# Side-chain changes in a nanobody against a Microvirga DUF6894 protein

The surface this nanobody covers on the DUF6894 domain-containing protein from Microvirga spans a helix, neighbouring strands and a loop. It mixes hydrophobic side chains with charged ones, most of them acidic.

Target sequence: MPLYFLHIRNGDKLEIDPDGMELPDQDAALIEALKVARELLDEVADLGRDAVIEIADGTGETVLTVPFSDAVRPH

Starting nanobody: QLQLVESGGGLVQAGGSMRLSCAASRNDGTVSAGWHRQAPGKQRELVAKIFNGIPSYADSVKGRFTISRDNTKNTVYLQMNSLKVEDTAVYYCAAFSIRDSKKYWGQGTQVTVSS

All structures and binding outcomes here are computed, not measured. Numbering runs sequentially along each chain, without an antibody scheme, and residues belong to the binder unless assigned to the target.

At the start, V31 in CDR1 meets target I8 and E15. In CDR2, F51 lies between the target's strand and helix, with N52 against the strands. In CDR3, F96 rests on the helix, while R99 and K103 form salt bridges with target D19 and E43, respectively. This design is the first running best.

## F51R

Is F51R likely to harm binding? Yes, it is predicted to be harmful. F51 touches target I8, V44, L47, G48, A51 and F68, whereas the arginine candidate has no reliable pose. Burying a charge among these nonpolar groups is probably costly, and F51 stays.

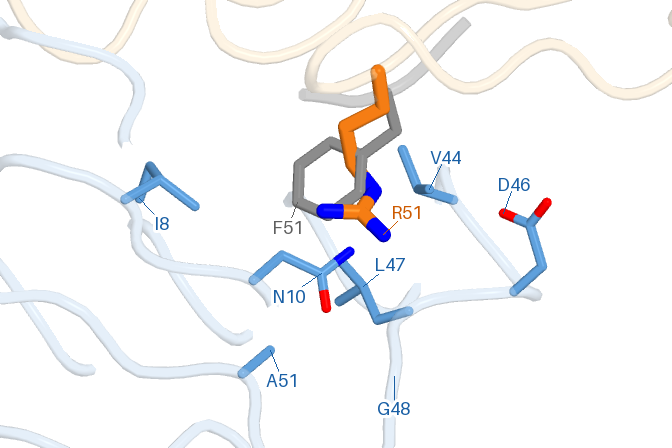
F51R near target I8, V44, L47 and A51, with the old side chain gray, the new one orange and target residues blue. In every panel, a dashed line is a polar contact in that particular model; a bond that most other predictions lack is treated as absent in the text.

## S32L/N52V

What is the net effect of S32L/N52V? A predicted gain in binding, making this the running best. In CDR1, serine only grazes target L40, E43 and V44, while leucine packs against them. Valine gives up asparagine's hydrogen bond to the target K13 backbone, but keeps target N10 and K13 and adds I8, L14 and E15. Fuller nonpolar packing plausibly helps, though neither change can be credited alone.

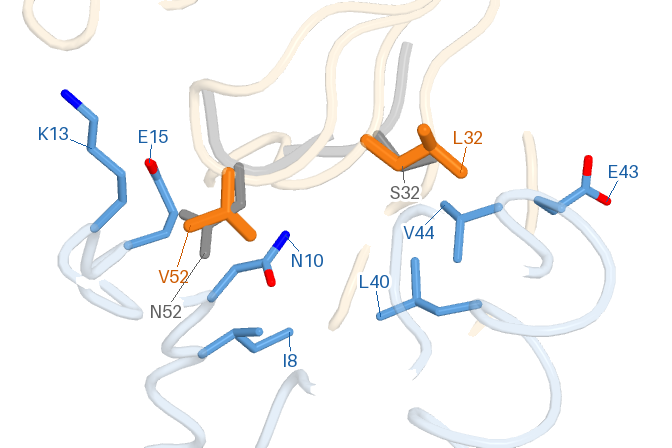
S32L and N52V with target I8, N10, K13, E15, L40, E43 and V44.

## D28S/F96V

What is the call on D28S/F96V: keep, cut or indifferent? Indifferent; predicted binding is flat, and the running best stands. Position 28 in CDR1 is peripheral either way. V96 retains target L40 but loses E39. Meanwhile N27 gains target P18, and R99 trades its salt bridge from target D19 to D17, so gains may offset losses.

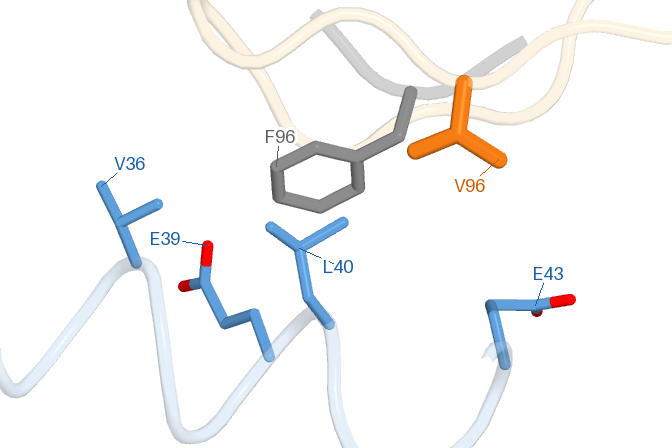
F96V with target V36, E39, L40 and E43.

## N27D/F51Q

Is N27D/F51Q a stronger binder than the running best, or a weaker one? Far weaker, by prediction. N27 in CDR1 only skims target P18 and D19, while F51 is surrounded by residues including target L40, V44, L47 and F68. The candidate cannot be placed confidently. Polar glutamine in that pocket is the likelier cause, but the pair does not isolate it.

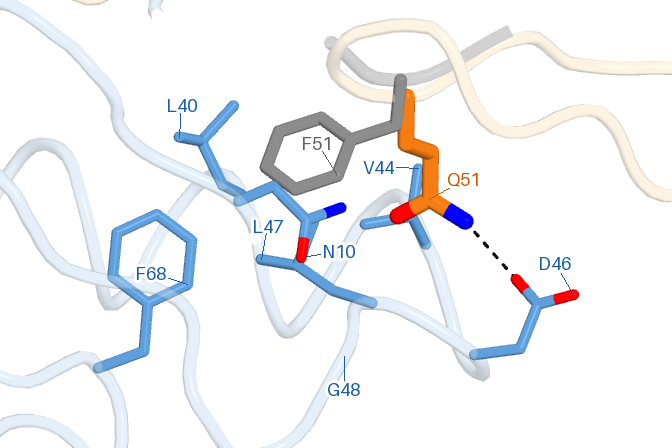
F51Q with target N10, L40, V44, L47 and F68.

## R99W

Is R99W likely to hurt binding? Yes, modelled binding worsens. Tryptophan cannot make arginine's salt bridge with target D19, and no dependable pose shows what it does instead. Its bulky ring may fit this acidic loop too poorly to replace the lost interaction.

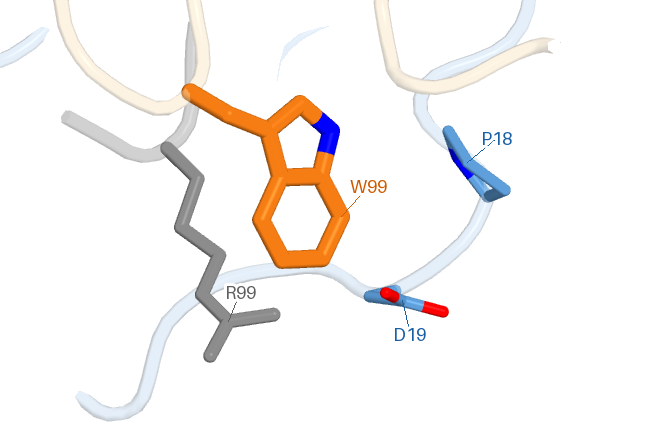
R99W with target P18 and D19.

## R99Y

What does R99Y do to binding overall? No net effect is predicted, so R99 stays. Tyrosine loses the salt bridge but hydrogen-bonds to target D17 and the D19 backbone, and lies against target D17, D19 and M21. A positive charge here seems dispensable when other interactions take its place.

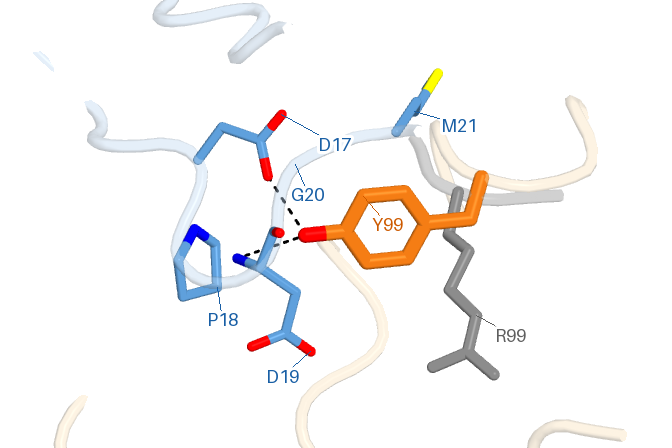
R99Y with target D17, P18, D19, G20 and M21.

## V31K/F51H

Keep, cut or indifferent: which suits V31K/F51H? Cut; predicted binding worsens greatly. V31 touches target I8, E15 and L40, so lysine brings charge to a partly hydrophobic spot. Histidine offers the F51 pocket a smaller, more polar ring. Either could be costly, and without a trustworthy pose the new contacts are unknown.

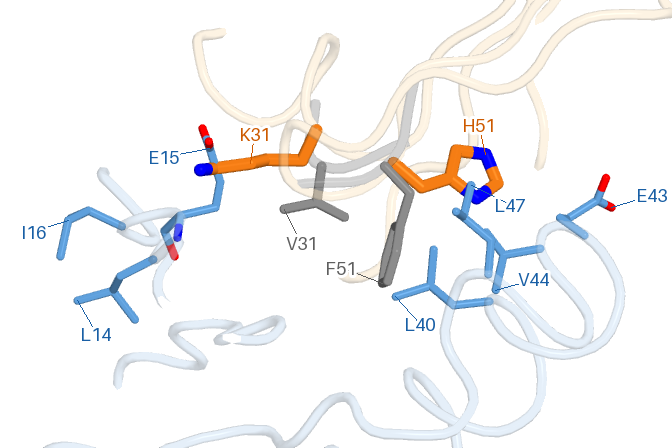
V31K and F51H laid onto the earlier design's pose, with target E15, L40, V44 and L47.

## V52R

Which better describes V52R, stronger or weaker than the running best? Much weaker in the prediction. Valine nestles against target I8, N10, K13, L14 and E15, while the arginine candidate finds no settled placement. Although target E15 offers an opposite charge, arginine may be too long for the site, and target K13 could repel it.

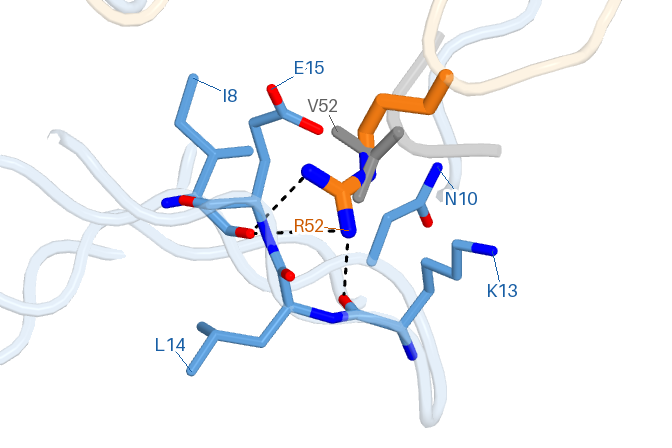
V52R with target I8, N10, K13, L14 and E15.

## F51I/I54S

Is F51I/I54S likely to be harmful? No, it is predicted to be neutral, and neither change is carried forward. Isoleucine keeps only target V44 and L47 from the ring's pocket. In CDR2, S54 hydrogen-bonds to target N10, which I54 merely brushes, and the G53 backbone gains a hydrogen bond to target K13. These bonds may compensate for lost packing.

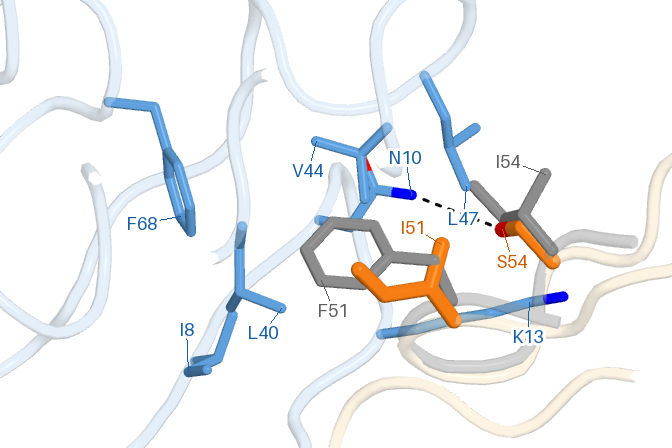
F51I and I54S with target N10, K13, V44, L47 and F68.

## S101L

What is the net effect of altering the running best by S101L? A gain in predicted binding, and this candidate becomes the running best. Serine in CDR3 hydrogen-bonds to target E32; leucine instead lies on target K35 and V36. Covering valine and the hydrocarbon stretch of lysine apparently outweighs losing both that bond and the contact of I98 with target I8.

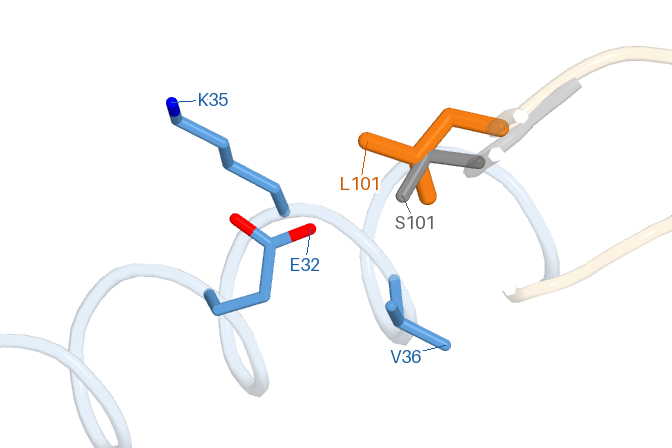
S101L with target E32, K35 and V36.

## F51I/I98V

What is the call on F51I/I98V: keep, cut or indifferent? Cut; computed binding falls steeply. The changes remove the ring from its pocket and shorten I98, a CDR3 residue resting on target V36. No convincing pose emerges. Reduced hydrophobic packing is a reasonable explanation, though this candidate cannot apportion the loss.

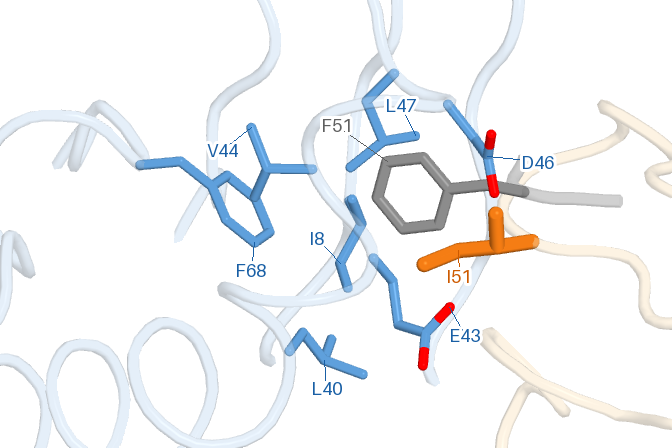
F51I with target I8, L40, V44, L47 and F68.

## S56V/I98N

Does S56V/I98N bind more strongly or more weakly than the running best? Far more weakly, as modelled. Position 56 in CDR2 still touches target L47, and position 98 still touches target V36, so their contacts explain little. Elsewhere, L101 loses packing with target K35, as does K103 with target E43. Asparagine may pay to shed water against a nonpolar partner, but S56V could also contribute.

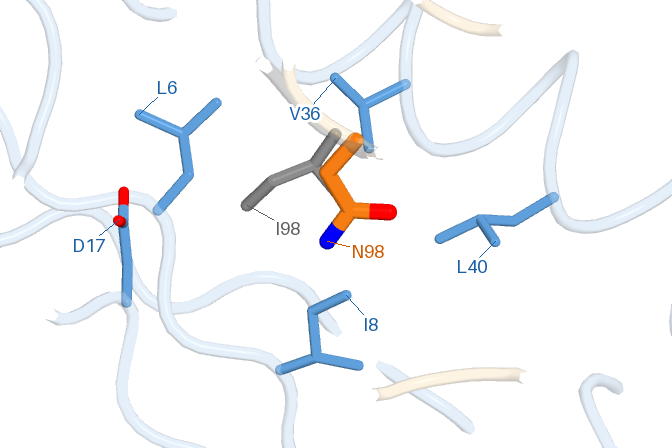
I98N with target L6, I8, D17, V36 and L40.

## N27Y/V52I

Is N27Y/V52I likely to damage binding? Yes, a loss is predicted. Tyrosine turns a glancing contact with target P18 into packing on P18 and E15, with a hydrogen bond to the latter. Isoleucine exchanges target L14 for E15, while I54 loses target N10. Crowding around position 52 is possible, but the contacts do not clearly explain the loss.

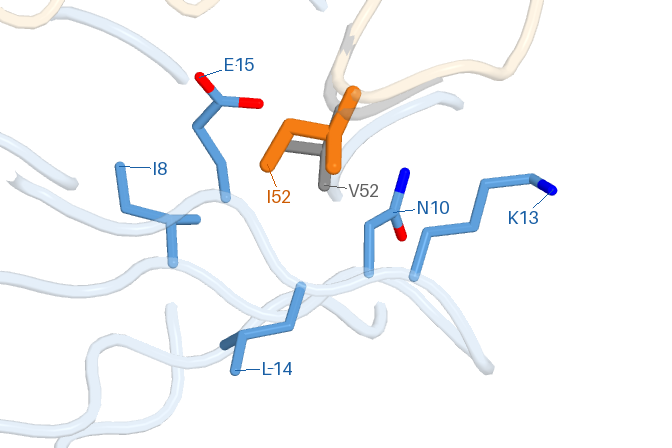
V52I with target I8, N10, K13, L14 and E15.

## V52W

What is the net effect of V52W? A large loss in predicted binding. Valine fits against target I8, N10, K13 and L14, whereas the tryptophan candidate has no well-defined pose. Since arginine also fares badly, limited room is a more economical explanation than charge alone.

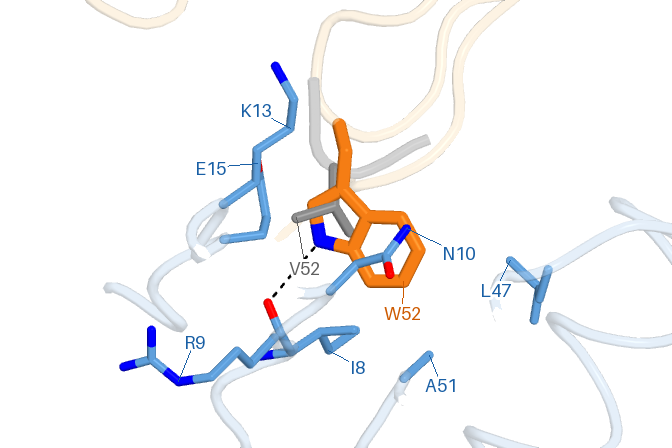
V52W with target I8, R9, N10, K13 and E15.

## L32V

Keep, cut or indifferent for L32V? Indifferent; modelled binding is level, and L32 stays. Valine retains target V44 but no longer reaches L40 or E43, while F96 picks up target E43. The site appears to tolerate a shorter hydrophobic side chain, perhaps because its neighbours adjust.

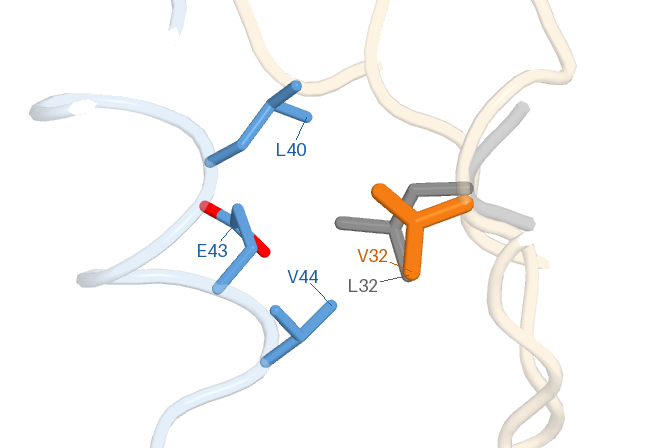
L32V with target L40, E43 and V44.

## F51T/S56W

Is F51T/S56W stronger or weaker than the running best? It is predicted to be much weaker. Threonine is small and polar for the pocket that F51 fills, and tryptophan adds considerable bulk where S56 meets target L47. With the pose uncertain, an underfilled pocket and crowding both remain possible causes.

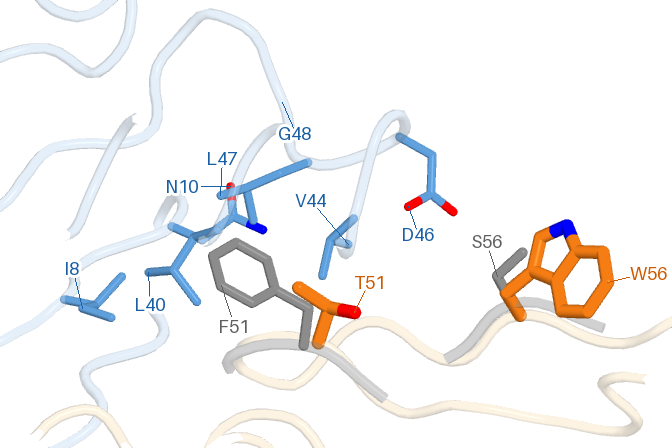
F51T and S56W with target I8, N10, L40, V44 and L47.

## F51I

Is F51I alone likely to harm binding? Yes, severely, according to the prediction. Isoleucine loses the ring's pocket contacts and touches only target E43. L32, K49 and I54 also lose their packing with target V44, L47 and N10, respectively.

This change could by itself account for the F51I/I98V result. The neutral F51I/I54S result suggests compensation by S54, although that candidate also has serine at 101, so the comparison is imperfect.

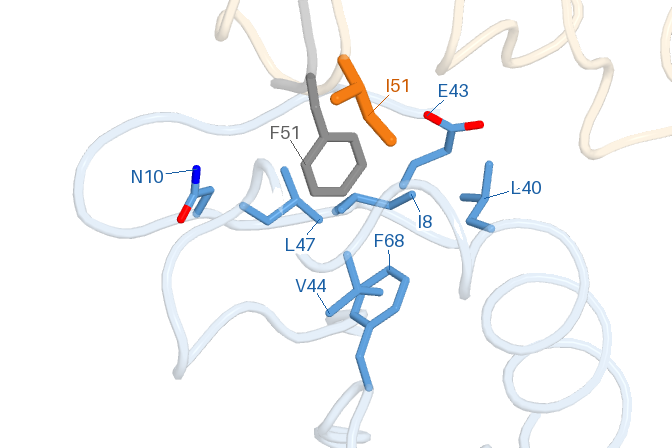
F51I with target N10, L40, E43, V44, L47 and F68.

## N27D/T30K

What does N27D/T30K do to binding on balance? It gives a predicted gain and becomes the running best. T30 in CDR1 has no stable contact, whereas lysine lies against target E15, which loses its salt bridge with framework R69. D27 settles onto target P18, despite the like charge of target D19 nearby. Added packing and a lysine beside an acid may outweigh these costs, but the two contributions are not separated.

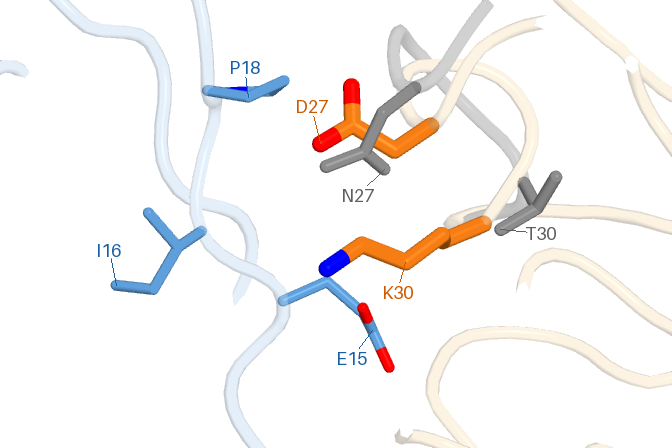
N27D and T30K with target E15, I16 and P18.

## K30E/L101G

What is the call on K30E/L101G: keep, cut or indifferent? Cut; expected binding drops sharply. Glutamate hardly reaches target E15, and glycine gives up target V36, only grazing E39. I98 also loses target V36, and D28 approaches the like-charged target D19. Lost packing and added negative charge probably outweigh the restored salt bridge between R69 and target E15.

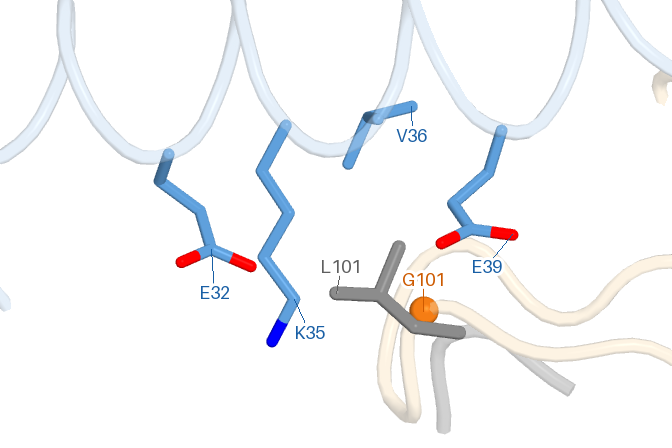
L101G with target E32, K35, V36 and E39.

## What this target wants from a binder

The best design overall carries N27D/T30K/S32L/N52V/S101L. It is predicted to bind far better than the start, and its interface is modelled with confidence.

Final sequence: QLQLVESGGGLVQAGGSMRLSCAASRDDGKVLAGWHRQAPGKQRELVAKIFVGIPSYADSVKGRFTISRDNTKNTVYLQMNSLKVEDTAVYYCAAFSIRDLKKYWGQGTQVTVSS

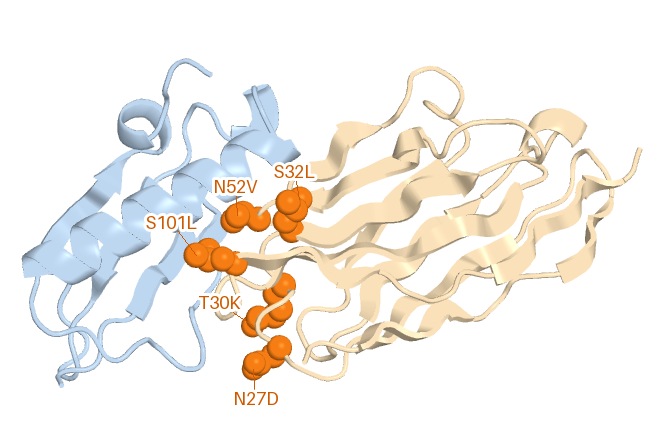
The whole final complex, with the target pale blue, the binder pale orange and side chains that differ from the start as orange spheres.

The predictions favor a hydrophobic centre built on F51, seated among target L40, V44, L47 and F68. Beside it they favor compact valine at 52 against the strands, and leucine or valine at 32 against the helix. Leucine suits position 101, joining I98 on target V36. The best design also retains nonpolar V31 and I98, though these are varied only alongside other changes.

The acidic rim allows more variety. Arginine or tyrosine serves at 99 near target D19, and D27 with K30 is favored as a pair near target P18 and E15. K103, never varied, supplies a salt bridge to target E43.

The predictions argue against replacing F51 with charged, polar or smaller side chains, with isoleucine holding level only in the candidate that also carries S54. They also disfavor arginine or tryptophan at 52, tryptophan at 99 and, on the evidence of paired changes, stripping the hydrophobic cover from target V36.